# Design review: a 64-residue minibinder against phosphopantetheine adenylyltransferase

The surface the binder covers is a largely greasy stretch of the target: a β-strand, the loops at its ends and the helices beside it, with charged side chains scattered among them. The target is phosphopantetheine adenylyltransferase from Candidatus Lokiarchaeota, an enzyme of coenzyme A biosynthesis; the sequence may be one domain of it. Every structure here is a computer model, and every binding effect is a prediction made by scoring the modelled interface, not a measurement.

Target sequence: MADFPRNEFIYDLIGLGGTFDQFHLGHAELIKTAFRFGKHVAIGLTTEKLLDNKIMKEKIHSYTQREQNLKKYIQDEIGVSKQNYTIIPLNDPFGPAITDENLQAHVSSMETYKIAIKINEIRIKKGLPPLVLIVIPIILNQSGNKYSSSEIRKNS

Starting design: MKLTREEKIEELEKIAEEILEEAKEILKKENVKKVEVQMVPAVGVSPDDVEKLVLEMKIELKKK

Folding the sequences together gives this model.
């Protein structure tokens, strides 16, 4: 894809996390934003262990299904090769974001940015460099209305 | 219901205020020297696409 020139990035390693169930434009915007800023993107993907707290968790696809859909989107729709991202299972909301000293930035939405702030509190206590927090303020559907992951599961 | 450009800008302003309140709380911590908050486009994104602007927060710690 010509829209993502791989020689123009600010960060060597950038992270994001999520459930990525029933993939939609909001998920796409998070991922595209990460690839616009970072050479390599580490994507934390929630496991069933972490999902016990999600609304309507029984409707959420398996980790394997969500992982395959995510890989397909990144490689087929964005056109980013396997070498430029890693998918990491998350059994907790922080994952390697509180241990990886090479992580430089984190992409979140208004639904998730407070987790990123907490990650930075933990990193600072551990003597790790704080992450640059990149927050996407507006995510819209094709009709021009705001997205919510809970609303999408509810209506699908 | 499609947001107009004006409604998108109003939403951005509200969200920026929320993020600035978070930055103010972070700045109160004894080991924090500076918090920078910017509203920026990513590489290859026009700043006229207001729904694609992001808020970038950078934290600088005091040297020990």
């Amino acid at each position: 894809m010509a829209d993502f020139p791989r020689n123009e990035f600010i960060y060597d390693l950038i992270g994001l996390g999520g459930t990525f169930d029933q993939f939609h434009l909001g998920h796409a915007e998070l991922i595209k934003t990460a690839f616009r800023f970072g050479k390599h993107v580490a994507i934390g993907l929630t496991t069933e262990k972490l999902l016990d707290n999600k609304i309507m968790k029984e409707k959420i696809h398996s980790y394997t299904q969500r992982e395959q859909n995510l890989k397909k989107y990144i490689q087929d729709e964005i056109g980013v090769s396997k070498q430029n991202y890693t998918i990491i299972p998350l059994n907790d909301p922080f994952g390697p974001a509180i241990t990886d000293e090479n992580l430089q930035a984190h992409v979140s939405s208004m639904e998730t940015y407070k987790i990123a702030i907490k990650i930075n509190e933990i990193r600072i206590k551990k003597g790790l460099p704080p992450l640059v927090l990149i927050v996407i303020p507006i995510i819209l559907n094709q009709s021009g209305n705001k997205y919510s992951s809970s609303e999408i599961r509810k209506n699908s | 219901m499609k947001l107009t450009r004006e409604e998108k800008i109003e939403e951005l302003e509200k969200i920026a205020e929320e993020i600035l309140e978070e930055a103010k709380e972070i700045l109160k911590k004894e080991n924090v020297k500076k918090v920078e908050v910017q509203m920026v486009p990513a590489v290859g994104v026009s700043p006229d696409d207001v729904e694609k602007l992001v808020l970038e927060m950078k934290i600088e710690l005091k040297k020990k």

In the starting model, the binder lays a strand beside the target's, with backbone hydrogen bonds from binder Leu55 to target Val135 and from binder Met57 to target Leu133. Further along, binder Ile59 and Leu61 cover target Pro130, and Leu61 also meets Ile124. The binder's first helix uses Leu12, Ile15, Ile19 and Glu22 to follow target Pro137, Ile138, Met110, Tyr113 and Ile117. In the binder's loops, Lys29 forms a salt bridge with target Glu121, and Ala42 touches target Arg36 and Phe37. This design is the first baseline. A variant replaces the baseline only if it is predicted to bind better, and each variant is built on the baseline of the moment.

1. It is Lys29Tyr/Leu55Tyr/Ile59Ser whose consequences for binding are reported here: predicted binding is far worse than the baseline's. In the baseline, Lys29 pairs with target Glu121, Leu55 hydrogen-bonds through its backbone to Val135, and Ile59 covers Pro130. The variant yields no interface model reliable enough to read, so its new contacts are unknown. Serine may be too small and polar to replace isoleucine against proline, but the three changes are not separated. The starting design remains the baseline.

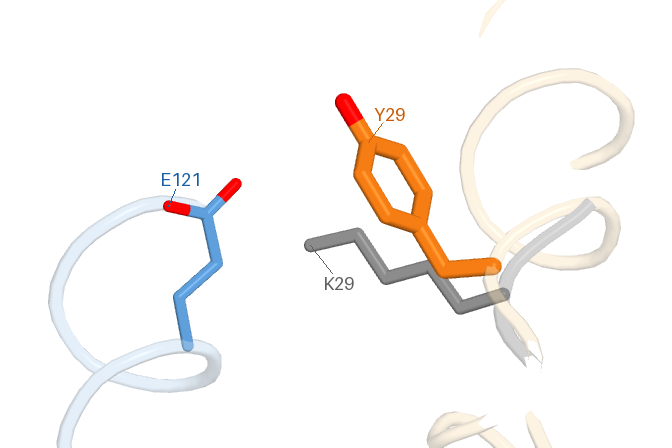
Close-up of Lys29Tyr laid onto the earlier design's pose, with the old side chain gray, the new one orange and target Glu121 blue. Each close-up shows one of several predicted models, with close polar atoms joined by dashes; the discussion ignores those that don't recur across predictions.

2. Following Glu22Asp/Lys29Leu/Met57Leu, this binder is predicted to bind the target more tightly than the baseline. On the first helix, Glu22 touches target Tyr113 and Ile117; the shorter Asp22 keeps Tyr113, adds a hydrogen bond to it and gives up Ile117. Leu29 trades the salt bridge for contacts with target Glu121, Ile124 and Lys125. Leu57 preserves both the backbone hydrogen bond to Leu133 and the side-chain contact there. The gain may reflect more nonpolar cover near Ile124, which binder Val32 now also reaches, but no single change can be credited. All three are carried into the new baseline.

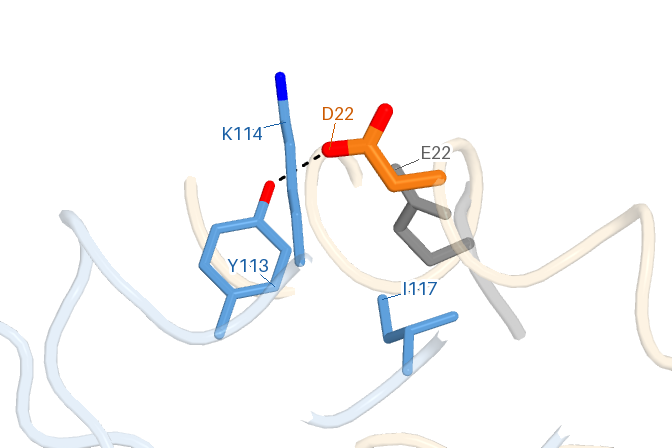
Close-up of Glu22Asp with target Tyr113, Lys114 and Ile117.

3. As long as Met1Asn/Glu25Arg/Val43Ile is included, the binder is expected to track the baseline closely. Residue 1 has no lasting contact with the target before or after. Glu25, on the helix, is only marginally near target Glu121, whereas Arg25 comes close to Lys114, which carries the same charge. In the loop, Ile43 keeps Val43's contacts with target Ile10 and Arg36 but loses Phe37. Any cost of the like charges may be offset by binder Leu27, which gains contact with target Ile117 and Glu121. The baseline is unchanged.

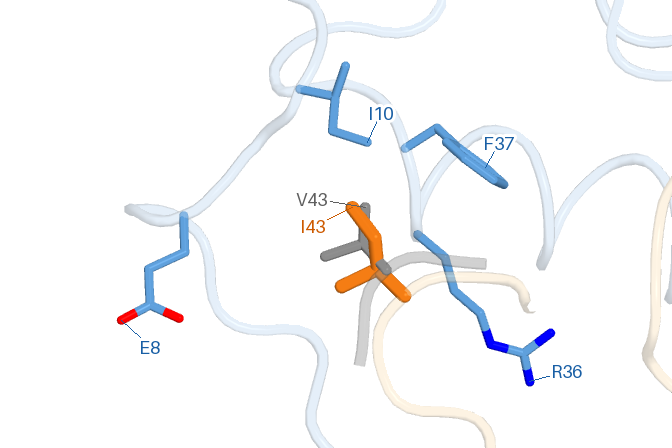
Close-up of Val43Ile with target Glu8, Ile10, Arg36 and Phe37.

4. From what the model says, Ile15Gln/Glu51Asp likely enhances binding relative to the baseline. Ile15, midway along the first helix, touches only target Met110. Gln15 keeps that contact, adds Pro137 and Ile138, and its side chain hydrogen-bonds to the backbone of Ile138. Glu51, in the loop before the binding strand, has no lasting contact, and Asp51 merely grazes Ile139. Glutamine plausibly suits this spot because it can hydrogen-bond while still lying against nonpolar neighbours, though the two changes are not tested apart. Both are carried forward, giving a new baseline.

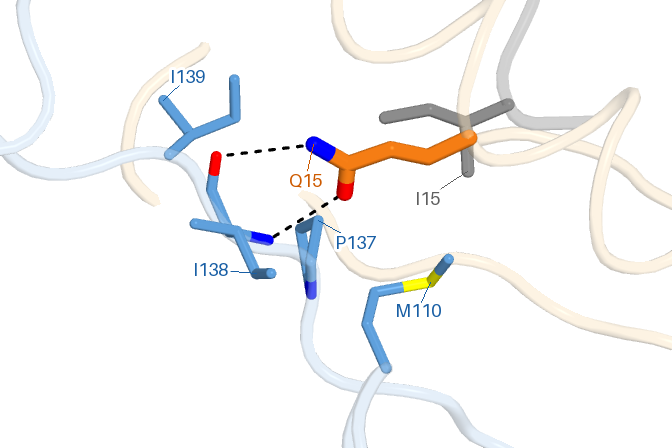
Close-up of Ile15Gln with target Met110, Pro137, Ile138 and Ile139.

5. It is Ile26Leu/Leu53Gln/Ile59Val whose consequences for binding are reported here: predicted binding holds at the baseline's level. Near the end of the helix, Ile26 meets target Ile117; Leu26 adds Asn120 and Glu121. Residue 53, just before the strand, has only a glancing contact with Pro137 either way. On the strand, Val59 keeps Pro130 but lets go of Asn120 and Ile124. The contacts gained at 26 may balance those lost at 59, where the side chain remains nonpolar. The baseline stays.

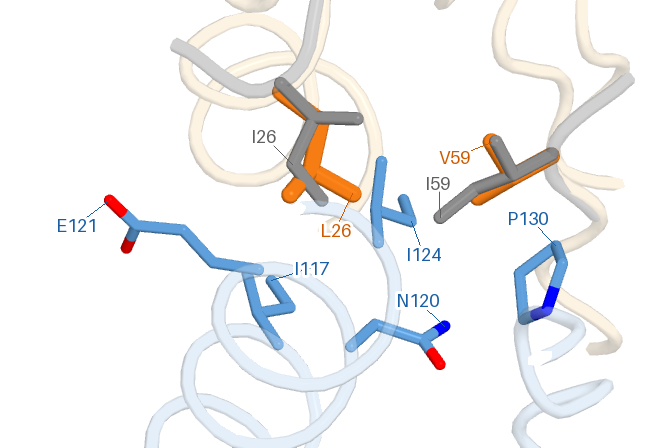
Close-up of Ile26Leu and Ile59Val with target Ile117, Asn120, Glu121, Ile124 and Pro130.

6. Following Gln15Phe/Glu18Gln/Leu61Phe, this binder is predicted to bind the target far less tightly than the baseline. Phe15 still touches target Met110 and Pro137 and adds Val135 and Ile136, but loses Ile138 and the hydrogen bond to its backbone. Gln18 keeps Glu18's contact with Met110. Phe61 keeps Ile124 and Pro130 while adding Asn120 and Glu121. The whole binder moves, and its Leu29 and Val32 lose Ile124. Phenylalanine's inability to replace glutamine's side-chain hydrogen bond may contribute, but the changes are not separated. None is kept.

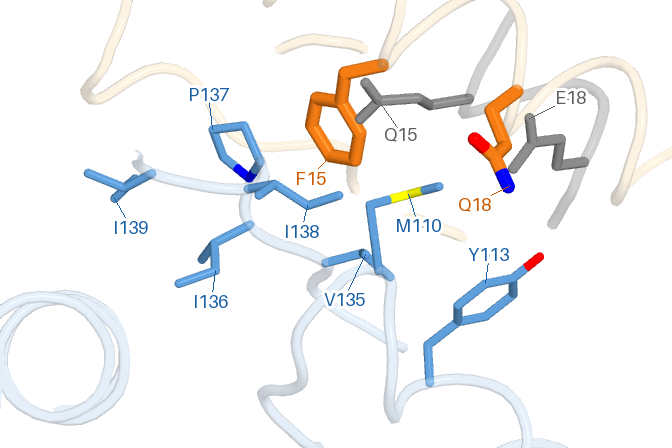
Close-up of Gln15Phe and Glu18Gln with target Met110, Tyr113, Val135, Ile136, Pro137, Ile138 and Ile139.

7. As long as Leu55Glu/Glu56Asn is included, the binder is predicted to underperform the baseline by a wide margin. These neighbours sit on the binding strand: Leu55 hydrogen-bonds through its backbone to target Val135 and touches Pro137, while Glu56 touches Val132 and Ile134. Neither replacement holds a lasting contact. The binder shifts, and its Glu36 and Gln38 take over backbone hydrogen bonds to target Leu133 and Val135. A charged glutamate is probably a poor stand-in for leucine beside Pro137, although the asparagine may matter too. The baseline stands.

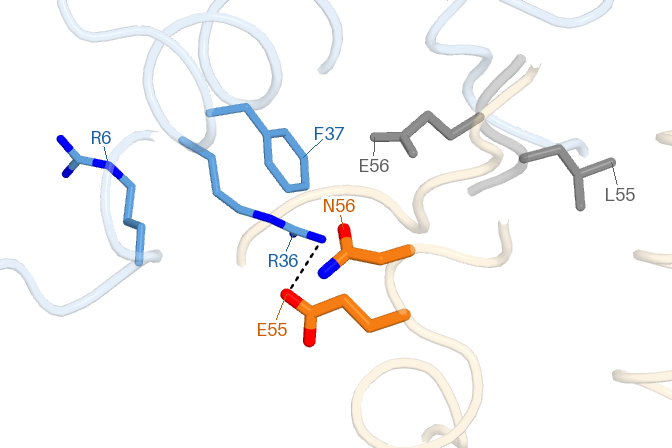
Close-up of Leu55Glu and Glu56Asn, the old binder laid onto the new pose, with target Arg6, Arg36 and Phe37.

8. From what the model says, Ala42Tyr/Leu55Ile likely has no effect on binding compared with the baseline. In the loop, Tyr42 keeps Ala42's contacts with target Arg36 and Phe37 and adds a hydrogen bond to target Glu29. Ile55 retains the backbone hydrogen bond to Val135 but no longer touches Pro137. The new polar contact may compensate for the lost nonpolar one. Neither change is adopted.

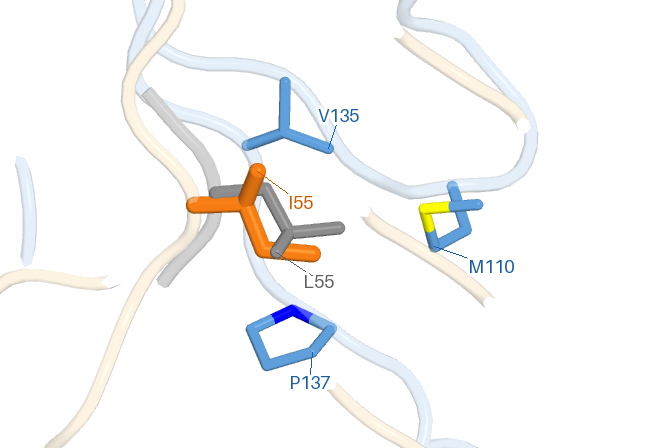
Close-up of Leu55Ile with target Met110, Val135 and Pro137.

9. It is Leu3Tyr/Leu29Tyr whose consequences for binding are reported here: predicted binding is about the same as the baseline's. Leu3, in the loop before the first helix, has no lasting contact; Tyr3 reaches target Leu140, Asn141 and Gly144. Tyr29 keeps Leu29's contacts with target Ile124 and Lys125, so its aromatic ring appears able to do leucine's job. That also makes tyrosine at 29 a less likely culprit in variant 1. Binder Leu61 loses Ile124, which may offset the contacts gained at 3. The baseline is unchanged.

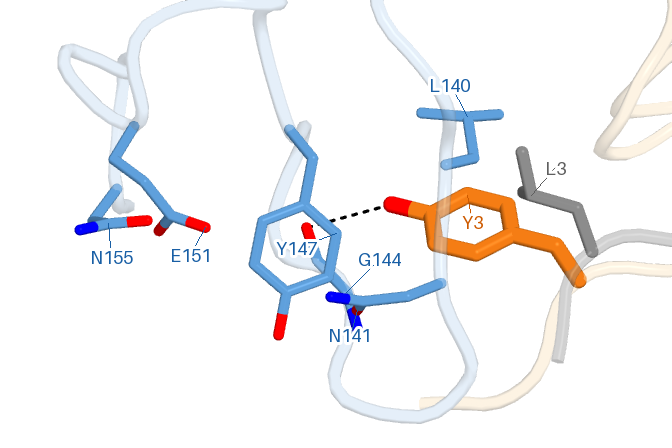
Close-up of Leu3Tyr with target Leu140, Asn141, Gly144, Tyr147, Glu151 and Asn155.

10. Following Glu7Ala/Asp22Glu, this binder is predicted to bind the target as tightly as the baseline. Residue 7, early in the helix, makes no lasting contact in either form. Glu22 gives up Asp22's hydrogen bond to target Tyr113 but touches Tyr113, Lys114 and Ile117. The two acids share a charge and differ in length, and each seems to find a workable set of neighbours. The baseline keeps Glu7 and Asp22.

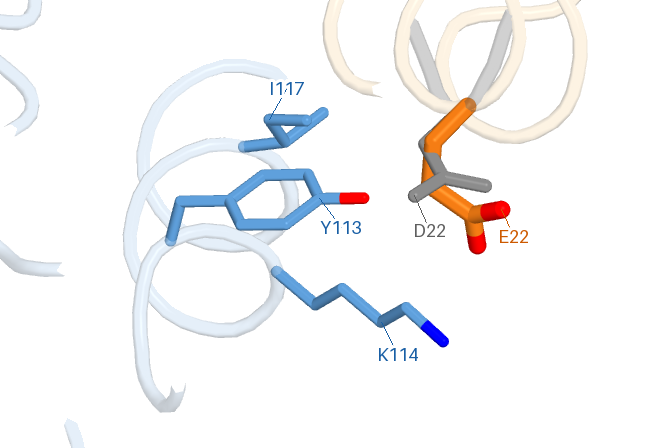
Close-up of Asp22Glu with target Tyr113, Lys114 and Ile117.

11. As long as Leu3Ile/Leu53Ile/Leu55Asn is included, the binder is predicted to fall far short of the baseline. Ile3 gains target Leu140, Gln142 and Gly144, while Ile53 loses the faint contact with Pro137. Asn55 loses both the backbone hydrogen bond to Val135 and the contact with Pro137, and the binder adopts a different pose. Polar asparagine is probably ill-suited to leucine's nonpolar place at 55, but the changes arrive together. None is carried forward.

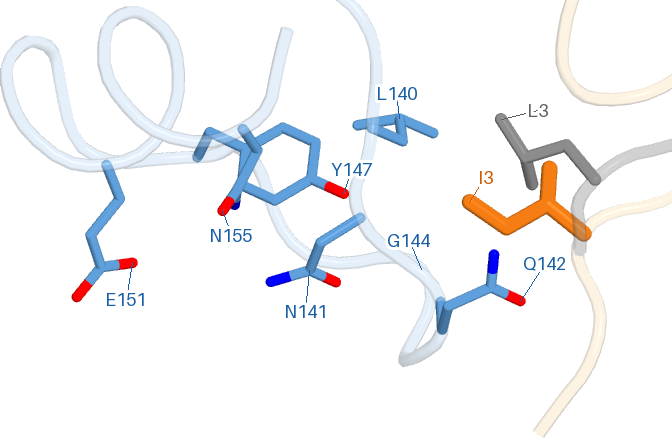
Close-up of Leu3Ile with target Leu140, Asn141, Gln142, Gly144, Tyr147, Glu151 and Asn155.

12. From what the model says, Leu12Tyr/Ala42Val likely has no effect on binding relative to the baseline. On the helix, Tyr12 keeps Leu12's contacts with target Pro137 and Ile139. In the loop, Val42 keeps Ala42's contacts with Arg36 and Phe37, and neighbouring Val43 also gains Phe37. Both replacements can still offer nonpolar surface, which may be why little changes. The baseline stays.

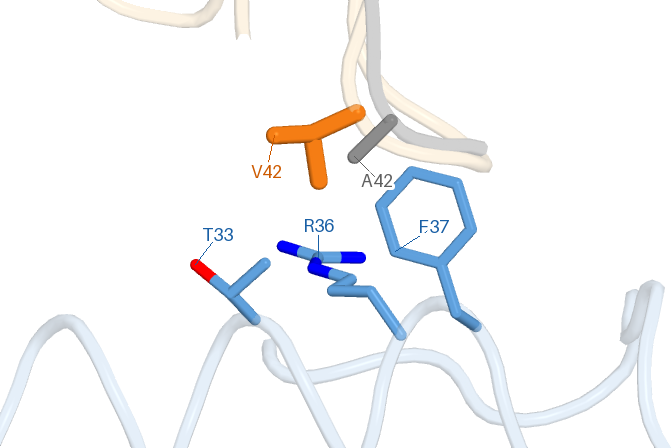
Close-up of Ala42Val with target Thr33, Arg36 and Phe37.

13. It is Leu53Phe/Leu61Trp whose consequences for binding are reported here: predicted binding holds level with the baseline. Phe53 has the same glancing contact with target Pro137 as Leu53. Near the end of the strand, Trp61 keeps Ile124 and Pro130 and spreads onto Gly127, Leu128 and Pro129. The large aromatic ring seems to fit this nonpolar area, but the extra contact brings no predicted advantage; binder Ala42 loses Arg36 meanwhile. The baseline is retained.

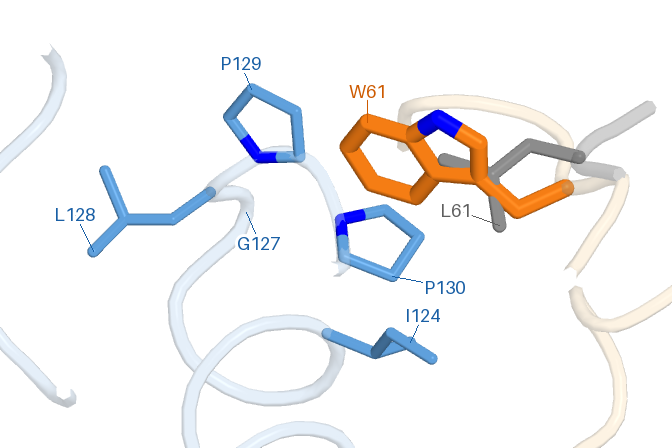
Close-up of Leu61Trp with target Ile124, Gly127, Leu128, Pro129 and Pro130.

14. Following Glu56Ile/Leu61Phe, this binder is predicted to bind the target less tightly than the baseline. On the strand, Ile56 exchanges Glu56's contacts with target Val132 and Ile134 for one with Phe37. Phe61 keeps Ile124 and Pro130. Elsewhere, binder Asp22 gains a salt bridge with Lys114, but Leu29 loses Ile124 and Lys125, and Val32 loses Ile124. The reduced nonpolar cover over Ile124 may outweigh the new salt bridge. Neither change is kept.

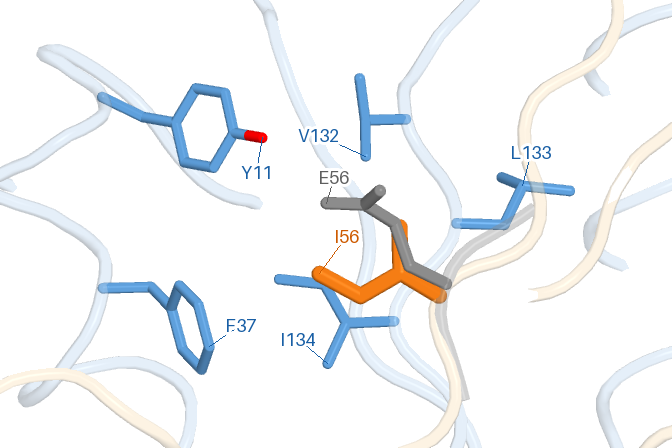
Close-up of Glu56Ile with target Tyr11, Phe37, Val132, Leu133 and Ile134.

15. As long as Ala23Leu/Val43Ile/Leu57Asn is included, the binder is predicted to underperform the baseline severely. In the baseline, Ala23 on the helix lies at the edge of contact with target Ile117, Val43 touches Ile10, and Leu57 pairs with Leu133 through its backbone and touches it with its side chain. The variant's modelled interface is too uncertain to read. Polar asparagine is a plausible problem against Leu133, though the bulkier Leu23 cannot be excluded. Val43Ile is a weaker suspect, having been tolerated in variant 3. The baseline remains.

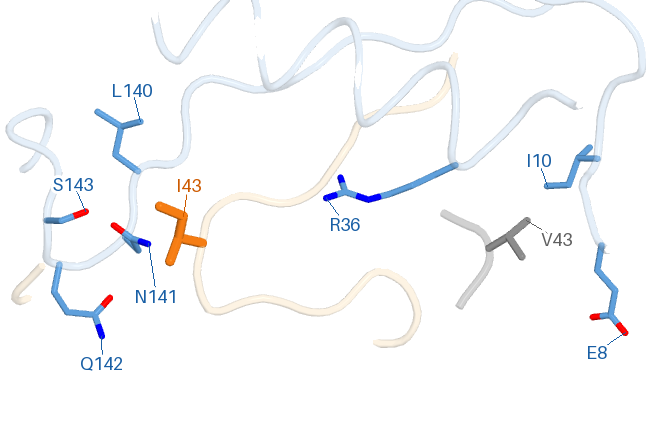
Close-up of Val43Ile laid onto the earlier design's pose, with target Glu8, Ile10, Arg36, Leu140, Asn141, Gln142 and Ser143.

16. From what the model says, Leu12Trp/Leu53Val likely diminishes binding relative to the baseline. Trp12 keeps target Pro137 but loses Ile139, while Val53 makes the same slight contact with Pro137 as before. Binder Ala42 loses Arg36, and binder Lys52 now sits near that arginine. Repulsion between these like charges may contribute. An aromatic residue at 12 is not bad in itself, since tyrosine is tolerated in variant 12. The baseline stands.

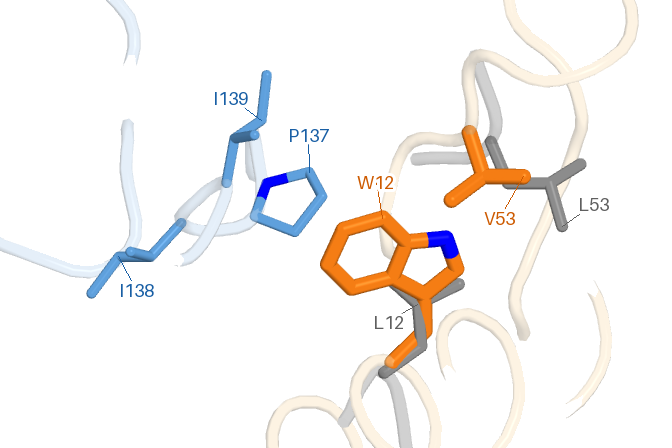
Close-up of Leu12Trp and Leu53Val with target Pro137, Ile138 and Ile139.

17. It is Leu12Gly/Glu18Met/Leu57Tyr whose consequences for binding are reported here: predicted binding is worse than the baseline's. Gly12 loses target Pro137 and Ile139, as expected of a residue with no side chain to cover them. Met18 keeps Glu18's contact with Met110, and Tyr57 keeps both the backbone hydrogen bond to Leu133 and the contact there. Binder Met1 gains a backbone hydrogen bond with Gln142, but Ile26 loses Ile117. The glycine is the likeliest weak point, without being isolated. The baseline is unchanged.

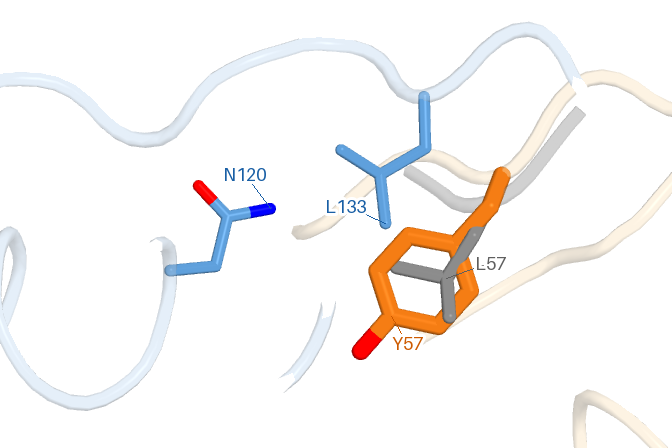
Close-up of Leu57Tyr with target Asn120 and Leu133.

18. Following Ile26Val/Lys58Met, this binder is predicted to bind the target about as tightly as the baseline. On the helix, Val26 keeps target Ile117 and adds Glu121. On the strand, Met58 keeps Lys58's contact with Val132. That contact is with a nonpolar side chain, so the lysine's charge may be dispensable. Binder Leu29 exchanges Lys125 for Glu121. Neither change enters the baseline.

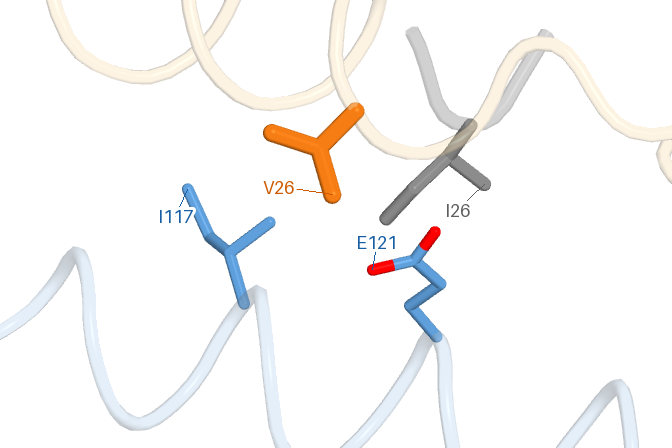
Close-up of Ile26Val, the old binder laid onto the new pose, with target Ile117 and Glu121.

19. As long as Met1Val/Ile19Val/Asn31Ser is included, the binder is expected to track the baseline closely. Residue 1 still makes no lasting contact, and residue 31, in the loop after the helix, stays at the fringe of target Ile124. On the helix, Val19 keeps Met110 and Tyr113 but loses Val135. Valine is smaller yet still nonpolar, which may be why the loss is tolerated. The baseline is again unchanged.

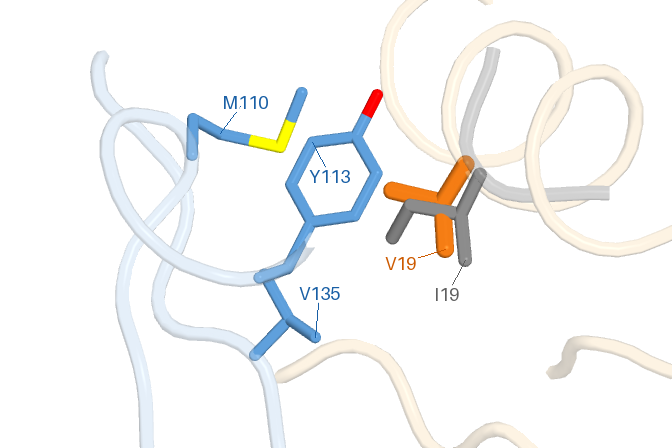
Close-up of Ile19Val with target Met110, Tyr113 and Val135.

The best design is therefore variant 4: the starting design plus Glu22Asp, Lys29Leu, Met57Leu, Ile15Gln and Glu51Asp. It is predicted to bind better than the start.

Final design: MKLTREEKIEELEKQAEEILEDAKEILKLENVKKVEVQMVPAVGVSPDDVDKLVLELKIELKKK

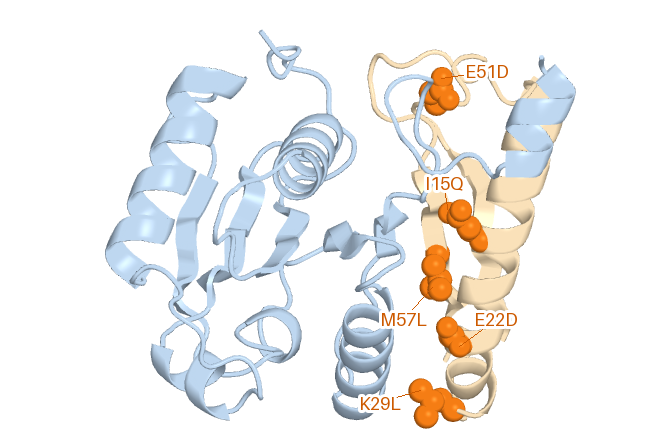
The whole final complex, with the target pale blue, the binder pale orange and the side chains that differ from the start as orange spheres.

## What this target wants from a binder

The predictions favor a binder strand that pairs with target Val135 and Leu133 through its backbone at positions 55 and 57. Position 55 seems to want an aliphatic side chain: isoleucine is tolerated, while tyrosine, glutamate and asparagine all appear in variants with large predicted losses. Leucine serves well at 57, and asparagine there is a risk. At 59, valine is tolerated, and serine is suspect. Position 61 accepts leucine or tryptophan over Ile124 and Pro130; phenylalanine appears only in weaker variants, always with other changes. Glu56 is best left alone.

On the helix, the predictions favor glutamine at 15, touching Met110 and Pro137 and hydrogen-bonding to the backbone of Ile138. Position 12 wants a side chain that covers Pro137 and Ile139, such as leucine or tyrosine, rather than glycine. Nonpolar residues suit 19 and 26, and either acid works at 22, beside Tyr113.

In the loops, leucine or tyrosine suits 29, near Ile124 and Lys125, while 42 accepts alanine, valine or tyrosine against Arg36 and Phe37. Extra contacts alone, as at positions 3 and 61, earn no predicted gain. The main things to avoid are polar replacements on the strand's nonpolar positions and changes that draw cover away from Ile124. Because nearly every variant combines changes, these remain leads to test one at a time.